# Antibody substitutions against a helix-turn-helix protein

The target is a helix-turn-helix protein from Rhodospirillales.

Target sequence: MGGIMTHKDFRQWRKSLKLSQKDAAEALGLKRRVVQYYEKGERDGEKIEIPKTVRLACYALAQGISDYFGTDRPPQLAPLPTSDADKPKEKSKEVND

Starting antibody Fv, numbered sequentially along each chain: VH: QVQLVQSGAEVKKPGASVKVSCKASGYGSNWLFMHWVRQAPGQGLEWMGRIERILPKAKYAPRLQDRVTMTRDTSTSTVYMELSSLRSEDTAVYYCARQAGLYGPGAGGMDYWGQGTTVTVSS VL: DVVMTQSPLSLPVTLGQPASISCKSSQSLLDEFGNTHLNWFQQRPGQSPRRLIYKVSNRSSGVPDRFSGSGSGTDFTLKISRVEAEDVGVYYCMQDVYDVDTFGQGTRLEIK

In silico complex, binder last:
């Protein structure tokens, strides 16, 4: 079974995040009708696939990441291998090079 | 290691409000949902609600929805629970508990809990 | 709201013997994707709750294999194969399949 997100996988993603279709559209930066098409798996009788950009965005949202703020801010996702002595909290409020 | 550190104990009079904080810090401190659960003395656990990190949306237990507000400050990784119009039956330990994400370590709800904040409501 | 009913409410057990806790839900905990959302928590005296089991039978990291969960639909069981002194505490089931999460009333496990 390929690694490409299906329309059923998209619906499961949305439900697991406790999002309405309207909320999912807001989180993804899409129109609500586009979300409806992805969940249905078709538009105007034609099969559609969920774009790679949307599939990657769904994964980011599933990990609690709502946007990308550039490389100058510390990541808020996966744990780093470093110790607590390098807590990024104070540094994450500063945008310096 | 992940830490959910809550604000200190509070003593309040009936009719007042209380605002409890929960700060996620340390290695692996990400969260997708933050729940609030309380426990009155000698009683079981009562789910109060949750807030999402992605959109500032909350769901509250119906019995509390008129008195509870949950907010978050993403810049400090801190979540707040405010309970208004306090009564003696609101005396409890208040816990935050997280779900880190849908995948990997921390999948599934309430996998880490804060230390608890005792709120005492008395005349 | 989904009502979660545990039995027994008090469970005295001899050290080294098995223990079994029942949890019944007022509605099915099976979602439309085939997952069943029943969780178990342990609260030792004076401590915060700790998750033992999620999605019926998955042990959380660091939970000894003497703890196991089973069940389906509306009927669920937590088993401890050999009770140890550190297992004293209150055990809660919880469902998170609907918008409102609900806990069982708790089962107090004691060494007799």
């Amino acid at each position: 079974m390929g690694g490409i997100m299906t329309h059923k996988d998209f619906r499961q993603w949305r439900k697991s995040l406790k999002l309405s279709q309207k909320d999912a559209a807001e989180a993804l930066g899409l129109k609500r009708r586009v979300v409806q098409y992805y969940e249905k798996g078709e538009r105007d009788g034609e099969k559609i696939e969920i774009p790679k950009t949307v599939r990657l965005a769904c994964y980011a949202l599933a990990q609690g990441i709502s946007d990308y703020f550039g490389t100058d801010r510390p990541p808020q996702l996966a744990p780093l291998p470093t110790s607590d002595a390098d807590k990024p909290k104070e540094k994450s409020k500063e945008v310096n090079d | 290691q992940v830490q959910l550190v809550q604000s200190g104990a509070e003593v309040k009079k009936p009719g007042a409000s209380v605002k409890v904080s929960c700060k996620a810090s340390g290695y692996g401190s990400n969260w997708l949902f933050m729940h609030w659960v309380r426990q009155a003395p000698g009683q079981g656990l009562e789910w109060m609600g949750r807030i999402e990190r992605i959109l500032p949306k909350a769901k509250y237990a119906p019995r509390l929805q008129d008195r509870v507000t949950m907010t978050r400050d993403t810049s400090t990784s801190t979540v707040y629970m405010e309970l208004s119009s306090l009564r003696s039956e609101d005396t409890a330990v208040y816990y935050c508990a997280r779900q880190a994400g849908l995948y990997g370590p921390g999948a599934g709800g309430m996998d880490y809990w804060g230390q608890g904040t005792t709120v005492t409501v008395s005349s | 709201d989904v009502v979660m009913t545990q039995s027994p409410l008090s469970l005295p057990v001899t050290l080294g013997q098995p223990a079994s806790i029942s949890c019944k839900s007022s509605q099915s905990l099976l979602d439309e994707f085939g997952n069943t959302h029943l969780n178990w928590f342990q609260q030792r005296p004076g401590q915060s709750p700790r998750r033992l089991i999620y999605k019926v039978s998955n042990r959380s990291s660091g939970v000894p294999d003497r703890f196991s969960g089973s069940g389906s639909g509306t009927d669920f069981t937590l088993k401890i194969s050999r009770v140890e002194a550190e297992d004293v505490g209150v055990y809660y089931c919880m469902q998170d399949v609907y918008d409102v999460d609900t806990f069982g009333q708790g089962t107090r496990l004691e060494i007799k």

The structures and binding effects described here, however plausible, are computed rather than measured.

## Design 1

Does binding get worse or better with lysine in place of heavy-chain Arg50 and valine in place of light-chain Asn35?

Result: Worse, the prediction says. Arg50 lies against target Lys18 despite their like charges, and Asn35 grazes target Gln12. The variant cannot be placed reliably, so the cause is unclear. The starting design remains the template, the best so far.

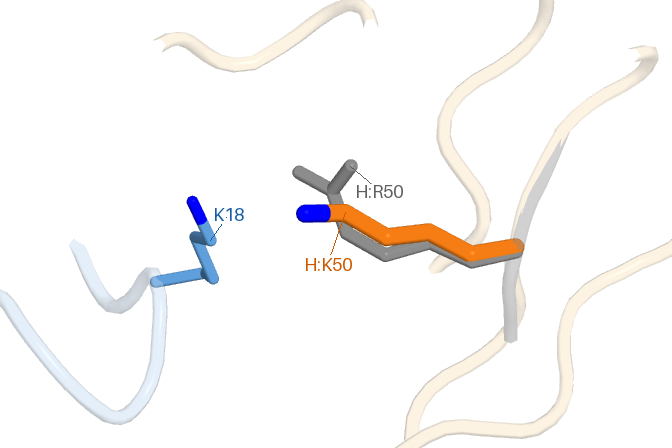
Lysine (orange) in place of heavy-chain Arg50 (gray) near target Lys18 (blue), overlaid on the template's pose. Throughout, dashed lines are the polar contacts of just the one model drawn; some don't hold up in repeat predictions, and the text doesn't count them.

## Design 2

Will the antibody bind worse with serines in place of heavy-chain Arg53 and Gly101, and leucine in place of light-chain Val97?

Result: No, it is predicted to bind better. Position 53 gives up a hydrogen bond to target Gln76, but Ser101 settles against target Gln63 and Leu97 just reaches target Lys18. In the shifted pose, light-chain Asp96 gains a backbone hydrogen bond to that lysine. No substitution can be credited alone, and all three enter the template.

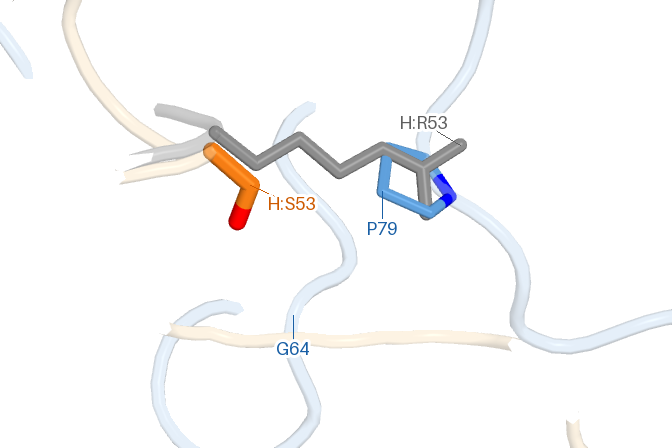
Serine in place of heavy-chain Arg53 near target Gly64 and Pro79, overlaid in the new pose.

## Design 3

Is binding raised, lowered or preserved by histidine in place of heavy-chain Asn30, with glycine and threonine in place of light-chain Asn35 and Asp96?

Result: Preserved, as modelled. His30 keeps the hydrogen bond to the backbone of target Gln63, and Thr96 keeps the backbone bond to target Lys18, which may explain the tolerance. Asn35 has little contact to lose. The template stays.

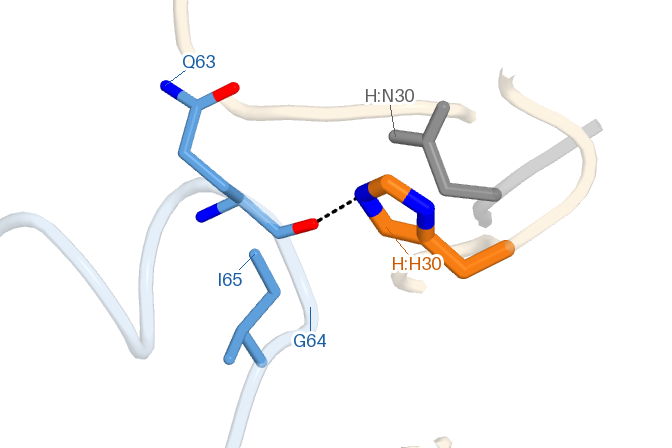
Histidine in place of heavy-chain Asn30 near target Gln63, Gly64 and Ile65, overlaid in the new pose.

## Design 4

Does binding get worse or better with threonine and methionine in place of heavy-chain Gly26 and Leu32, and tryptophan in place of light-chain Glu32?

Result: Far worse, by prediction, so the template stays. Glu32 forms salt bridges with target Arg11 and Lys15, which uncharged tryptophan cannot do. That is a plausible cause, but Leu32 also touches the target, and the variant has no dependable pose.

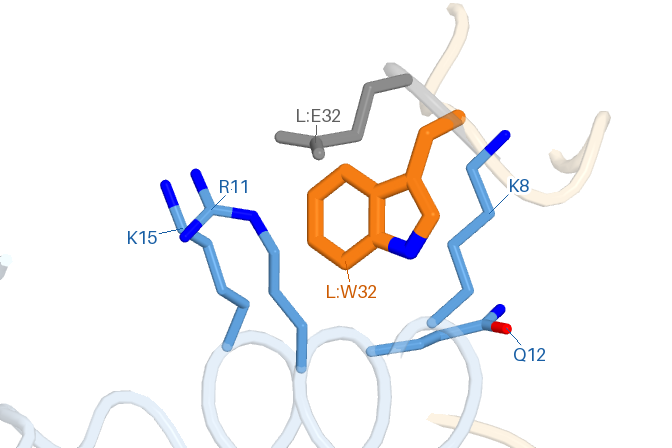
Tryptophan in place of light-chain Glu32 near target Arg11 and Lys15, overlaid on the template's pose.

## Design 5

Will the antibody bind worse with valine and proline in place of heavy-chain Ser53 and Ser101?

Result: No, better binding is expected. Val53 rests on target Gly64, which serine only brushes. Pro101 keeps the contact with target Gln63 and may stiffen the third heavy-chain loop. As the pose shifts, light-chain Tyr98 adds a backbone hydrogen bond to target Lys18. Both substitutions join the template.

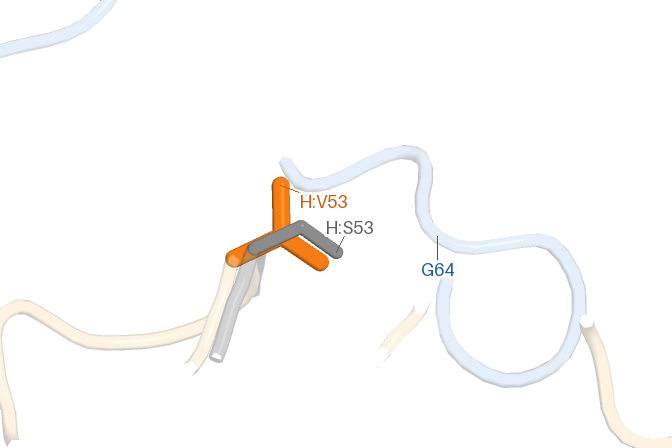
Valine in place of heavy-chain Ser53 near target Gly64, overlaid in the new pose.

## Design 6

Is binding raised, lowered or preserved by methionine and glutamine in place of heavy-chain Ile51 and Leu102, with glutamine in place of light-chain Phe33?

Result: Lowered, in the prediction. Gln102 loses target Leu17, and Gln33 loses target Arg11 and Lys15, while position 51 makes no lasting contact. The glutamines add hydrogen bonds to target Ser16 and the Lys8 backbone, but these apparently cannot replace nonpolar packing. The template is unchanged.

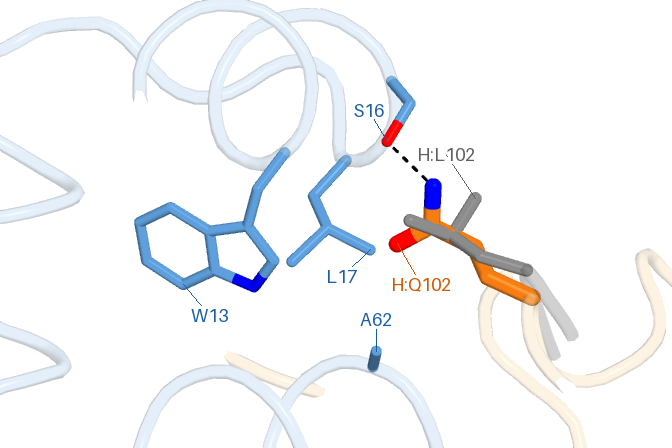
Glutamine in place of heavy-chain Leu102 near target Ser16, Leu17 and Ala62.

## Design 7

Does binding get worse or better with methionine, alanine and phenylalanine in place of heavy-chain Leu32, Pro101 and Leu102?

Result: Worse, as computed. The antibody adopts a different pose, in which Met32 and Ala101 keep their partners. Phe102, however, lacks leucine's contact with target Leu17 and its backbone hydrogen bond to target Ala62. Any of the three could drive this rearrangement, and none is kept.

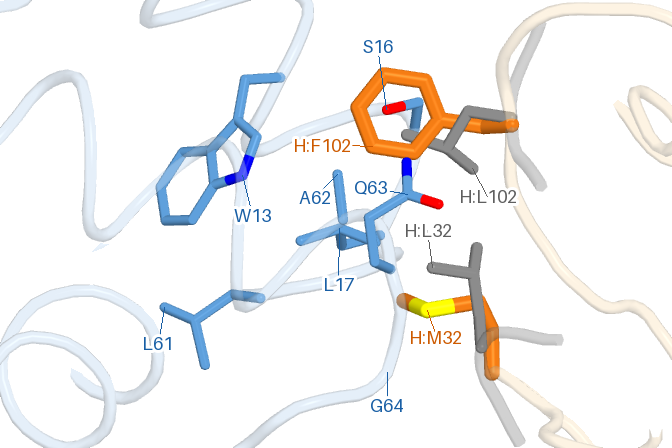
Phenylalanine and methionine in place of heavy-chain Leu102 and Leu32, near target Ser16, Leu17 and Ala62.

## Design 8

Will the antibody bind worse with isoleucine in place of heavy-chain Leu55?

Result: No, predicted binding is about equal. Isoleucine loses target Asp23 but still covers Glu26 and Ala27 on the same helix, so a similarly sized nonpolar side chain seems sufficient. The template keeps leucine.

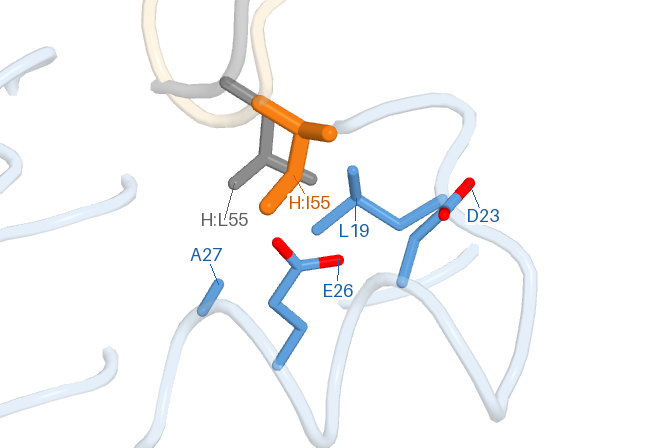
Isoleucine in place of heavy-chain Leu55 near target Asp23, Glu26 and Ala27.

## Design 9

Is binding raised, lowered or preserved by alanine and lysine in place of heavy-chain Phe33 and Arg50?

Result: Lowered, as modelled. Alanine is too short to reach target Leu17 and Lys18 as the ring does. Lys50 keeps a positive charge near target Lys18 without arginine's packing. Both losses may contribute, and the template stays.

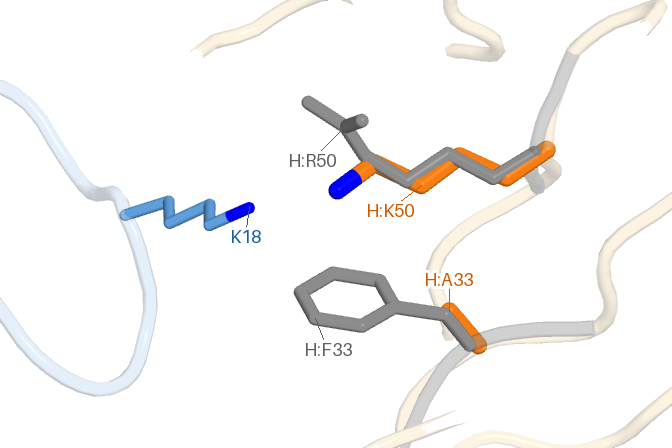
Alanine and lysine in place of heavy-chain Phe33 and Arg50 near target Lys18, overlaid in the new pose.

## Design 10

Does binding get worse or better with asparagine in place of heavy-chain Ala58 and histidine in place of light-chain Phe33?

Result: Far worse, the prediction says, and neither is kept. Phe33 lies along a target helix at Lys8, Arg11, Gln12 and Lys15, whereas Ala58 has no stable contact. The smaller, more polar histidine is the likelier cause, though no trustworthy pose confirms this.

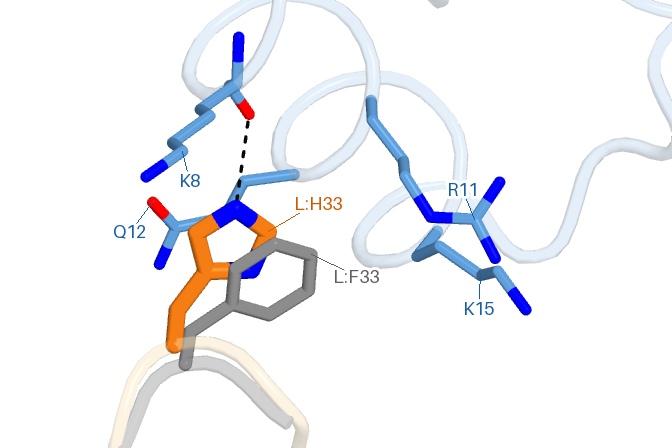
Histidine in place of light-chain Phe33 near target Lys8, Arg11, Gln12 and Lys15.

## Design 11

Will the antibody bind worse with phenylalanine in place of heavy-chain Tyr103?

Result: No, about equal binding is expected. The ring still meets target Tyr59, though it loses target Ala62 and a backbone hydrogen bond to target Gln63. The hydroxyl appears dispensable. The template keeps tyrosine.

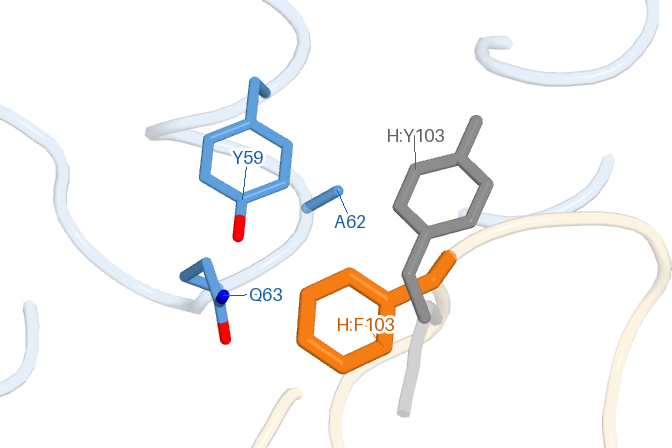
Phenylalanine in place of heavy-chain Tyr103 near target Tyr59, Ala62 and Gln63.

## Design 12

Is binding raised, lowered or preserved by tyrosine in place of Phe33 in both chains, with aspartate in place of light-chain Glu32?

Result: Sharply lowered, by prediction, so the template stays. Shorter aspartate may struggle to reach target Arg11 and Lys15, and the added hydroxyls may disturb both rings' packing. Without a reliable pose, these remain guesses.

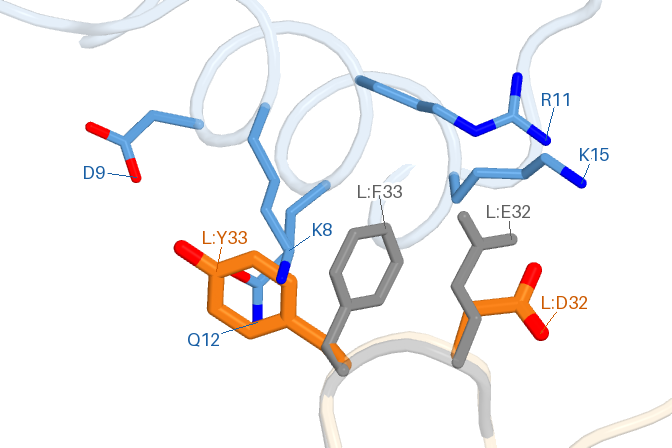
Tyrosine and aspartate in place of light-chain Phe33 and Glu32 near target Arg11, Gln12 and Lys15, overlaid on the template's pose.

## Design 13

Does binding get worse or better with phenylalanine and glycine in place of heavy-chain Leu102 and Tyr103?

Result: Neither, as computed. Unlike in Design 7, Phe102 retains target Leu17 and the backbone hydrogen bond to target Ala62, and it adds one to target Gln63. Gly103 loses all of tyrosine's contacts, suggesting that they matter little or that Phe102 compensates. The template is unchanged.

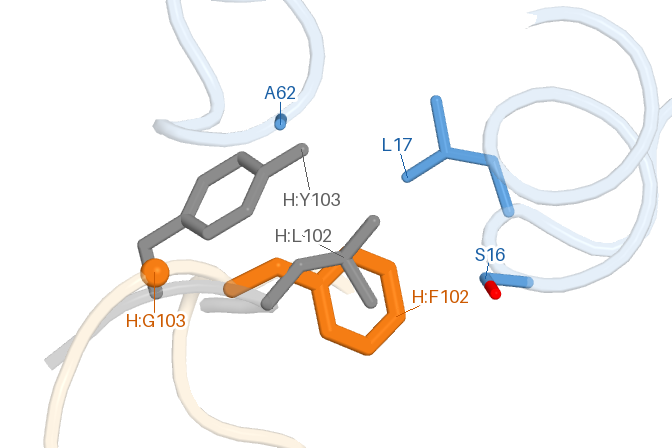
Phenylalanine and glycine in place of heavy-chain Leu102 and Tyr103 near target Ser16, Leu17 and Ala62, overlaid in the new pose.

## Design 14

Will the antibody bind worse with isoleucine in place of heavy-chain Glu52?

Result: No, it is predicted to bind better. Glutamate only skims target Lys18 and Leu19, while isoleucine nestles against target Leu17, and heavy-chain Ile54 moves from there to target Gly64. A nonpolar side chain probably suits this leucine patch better than a charged one. Ile52 enters the template.

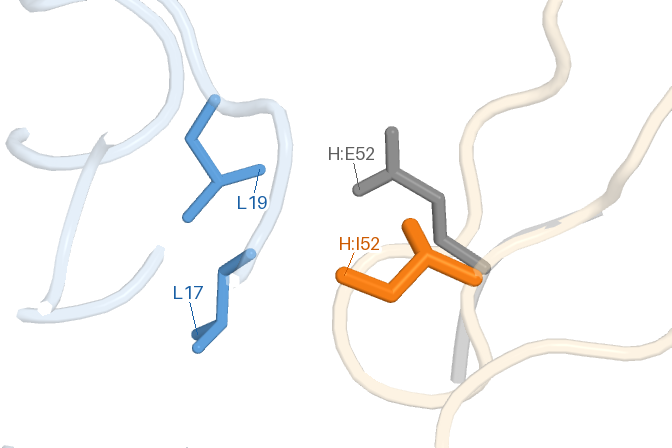
Isoleucine in place of heavy-chain Glu52 near target Leu17 and Leu19, overlaid in the new pose.

## Design 15

Is binding raised, lowered or preserved by leucine in place of heavy-chain Arg50?

Result: Lowered, in the prediction. Leucine still touches target Lys18 and removes the like charge, so local contacts do not explain the drop. The shifted pose may matter, as heavy-chain Leu32 loses target Leu17, among other changes. Arginine stays.

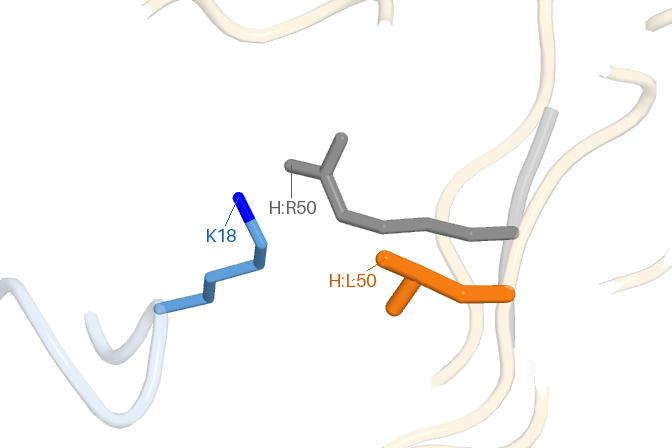
Leucine in place of heavy-chain Arg50 near target Lys18.

## Design 16

Does binding get worse or better with methionine in place of heavy-chain Phe33 and arginine in place of light-chain Phe33?

Result: Far worse, as modelled. Methionine holds target Leu17 but loses Lys18. Arginine retains only target Gln12 and brings positive charge to an already positive helix face, where repulsion is plausible. Neither is kept.

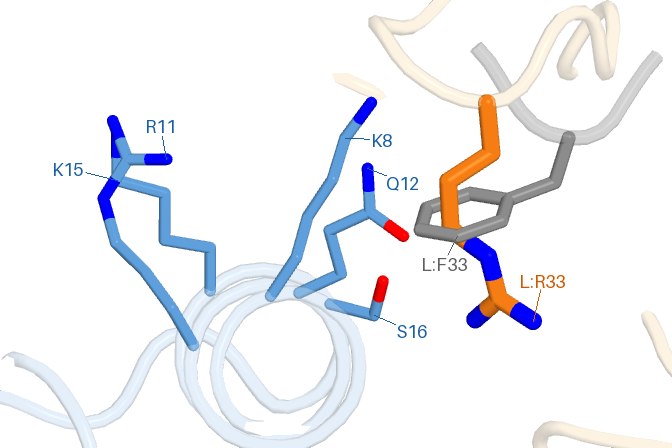
Arginine in place of light-chain Phe33 near target Lys8, Arg11, Gln12 and Lys15.

## Design 17

Will the antibody bind worse with threonine in place of heavy-chain Phe33?

Result: Yes, worse binding is predicted. Threonine loses the ring's hold on target Leu17 and Lys18, and heavy-chain Ile52 also slips off Leu17. This lone substitution suggests that the site needs phenylalanine's bulk. The template stays.

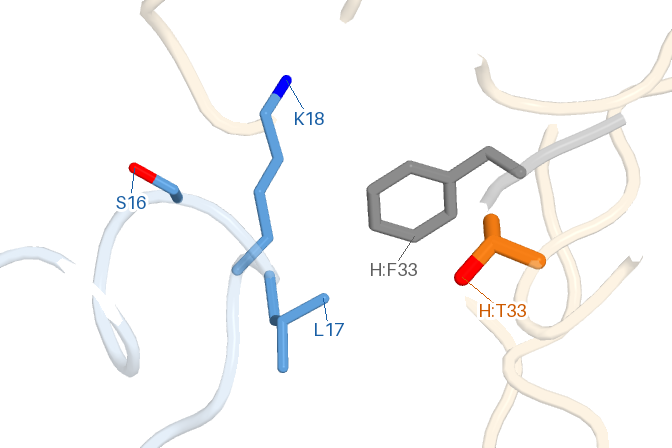
Threonine in place of heavy-chain Phe33 near target Ser16, Leu17 and Lys18.

## Design 18

Is binding raised, lowered or preserved by serines in place of heavy-chain Val53 and Gly109?

Result: Raised, as computed. Position 53 trades its contact with target Gly64 for a backbone-to-backbone hydrogen bond with target Ala78, and heavy-chain Thr74 reaches target Pro79. Position 109 has no consistent contact, so any effect is presumably indirect. Design 5 improves with the reverse change at 53, so the accompanying substitutions may matter in both. Both serines join the template.

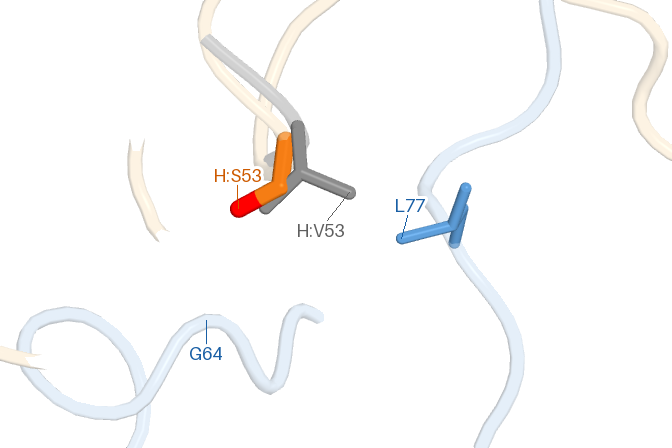
Serine in place of heavy-chain Val53 near target Gly64 and Leu77, overlaid in the new pose.

## The final design

Design 18 is the best overall, with predicted binding far better than the start. It carries heavy-chain Ile52, Ser53, Pro101 and Ser109, and light-chain Leu97.

Final sequence: VH: QVQLVQSGAEVKKPGASVKVSCKASGYGSNWLFMHWVRQAPGQGLEWMGRIISILPKAKYAPRLQDRVTMTRDTSTSTVYMELSSLRSEDTAVYYCARQAPLYGPGAGSMDYWGQGTTVTVSS VL: DVVMTQSPLSLPVTLGQPASISCKSSQSLLDEFGNTHLNWFQQRPGQSPRRLIYKVSNRSSGVPDRFSGSGSGTDFTLKISRVEAEDVGVYYCMQDLYDVDTFGQGTRLEIK

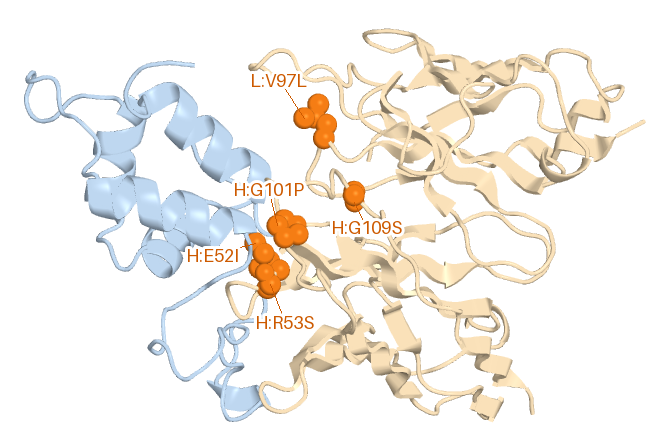
The final complex, with the target pale blue, the antibody pale orange and side chains that differ from the start as orange spheres.

## What this target wants

The predictions favor nonpolar packing around target Leu17 from heavy-chain Leu32, Phe33, Ile52 and Leu102, with the clearest evidence for Phe33 and Ile52. At target Lys18, they prefer heavy-chain Arg50 despite its charge, alongside backbone hydrogen bonds from light-chain residues 96 to 98. Along the positive target helix from Lys8 to Lys15, they favor light-chain Glu32 for its negative charge and light-chain Phe33 for its nonpolar ring.

Heavy-chain position 55 accepts isoleucine, and 103 accepts phenylalanine, with little predicted change. The predictions argue against glutamate at heavy-chain 52, small side chains at heavy-chain 33, and lysine or leucine at heavy-chain 50. They also discourage even conservative replacement of light-chain Glu32 or Phe33, although those substitutions appear only in combination with others.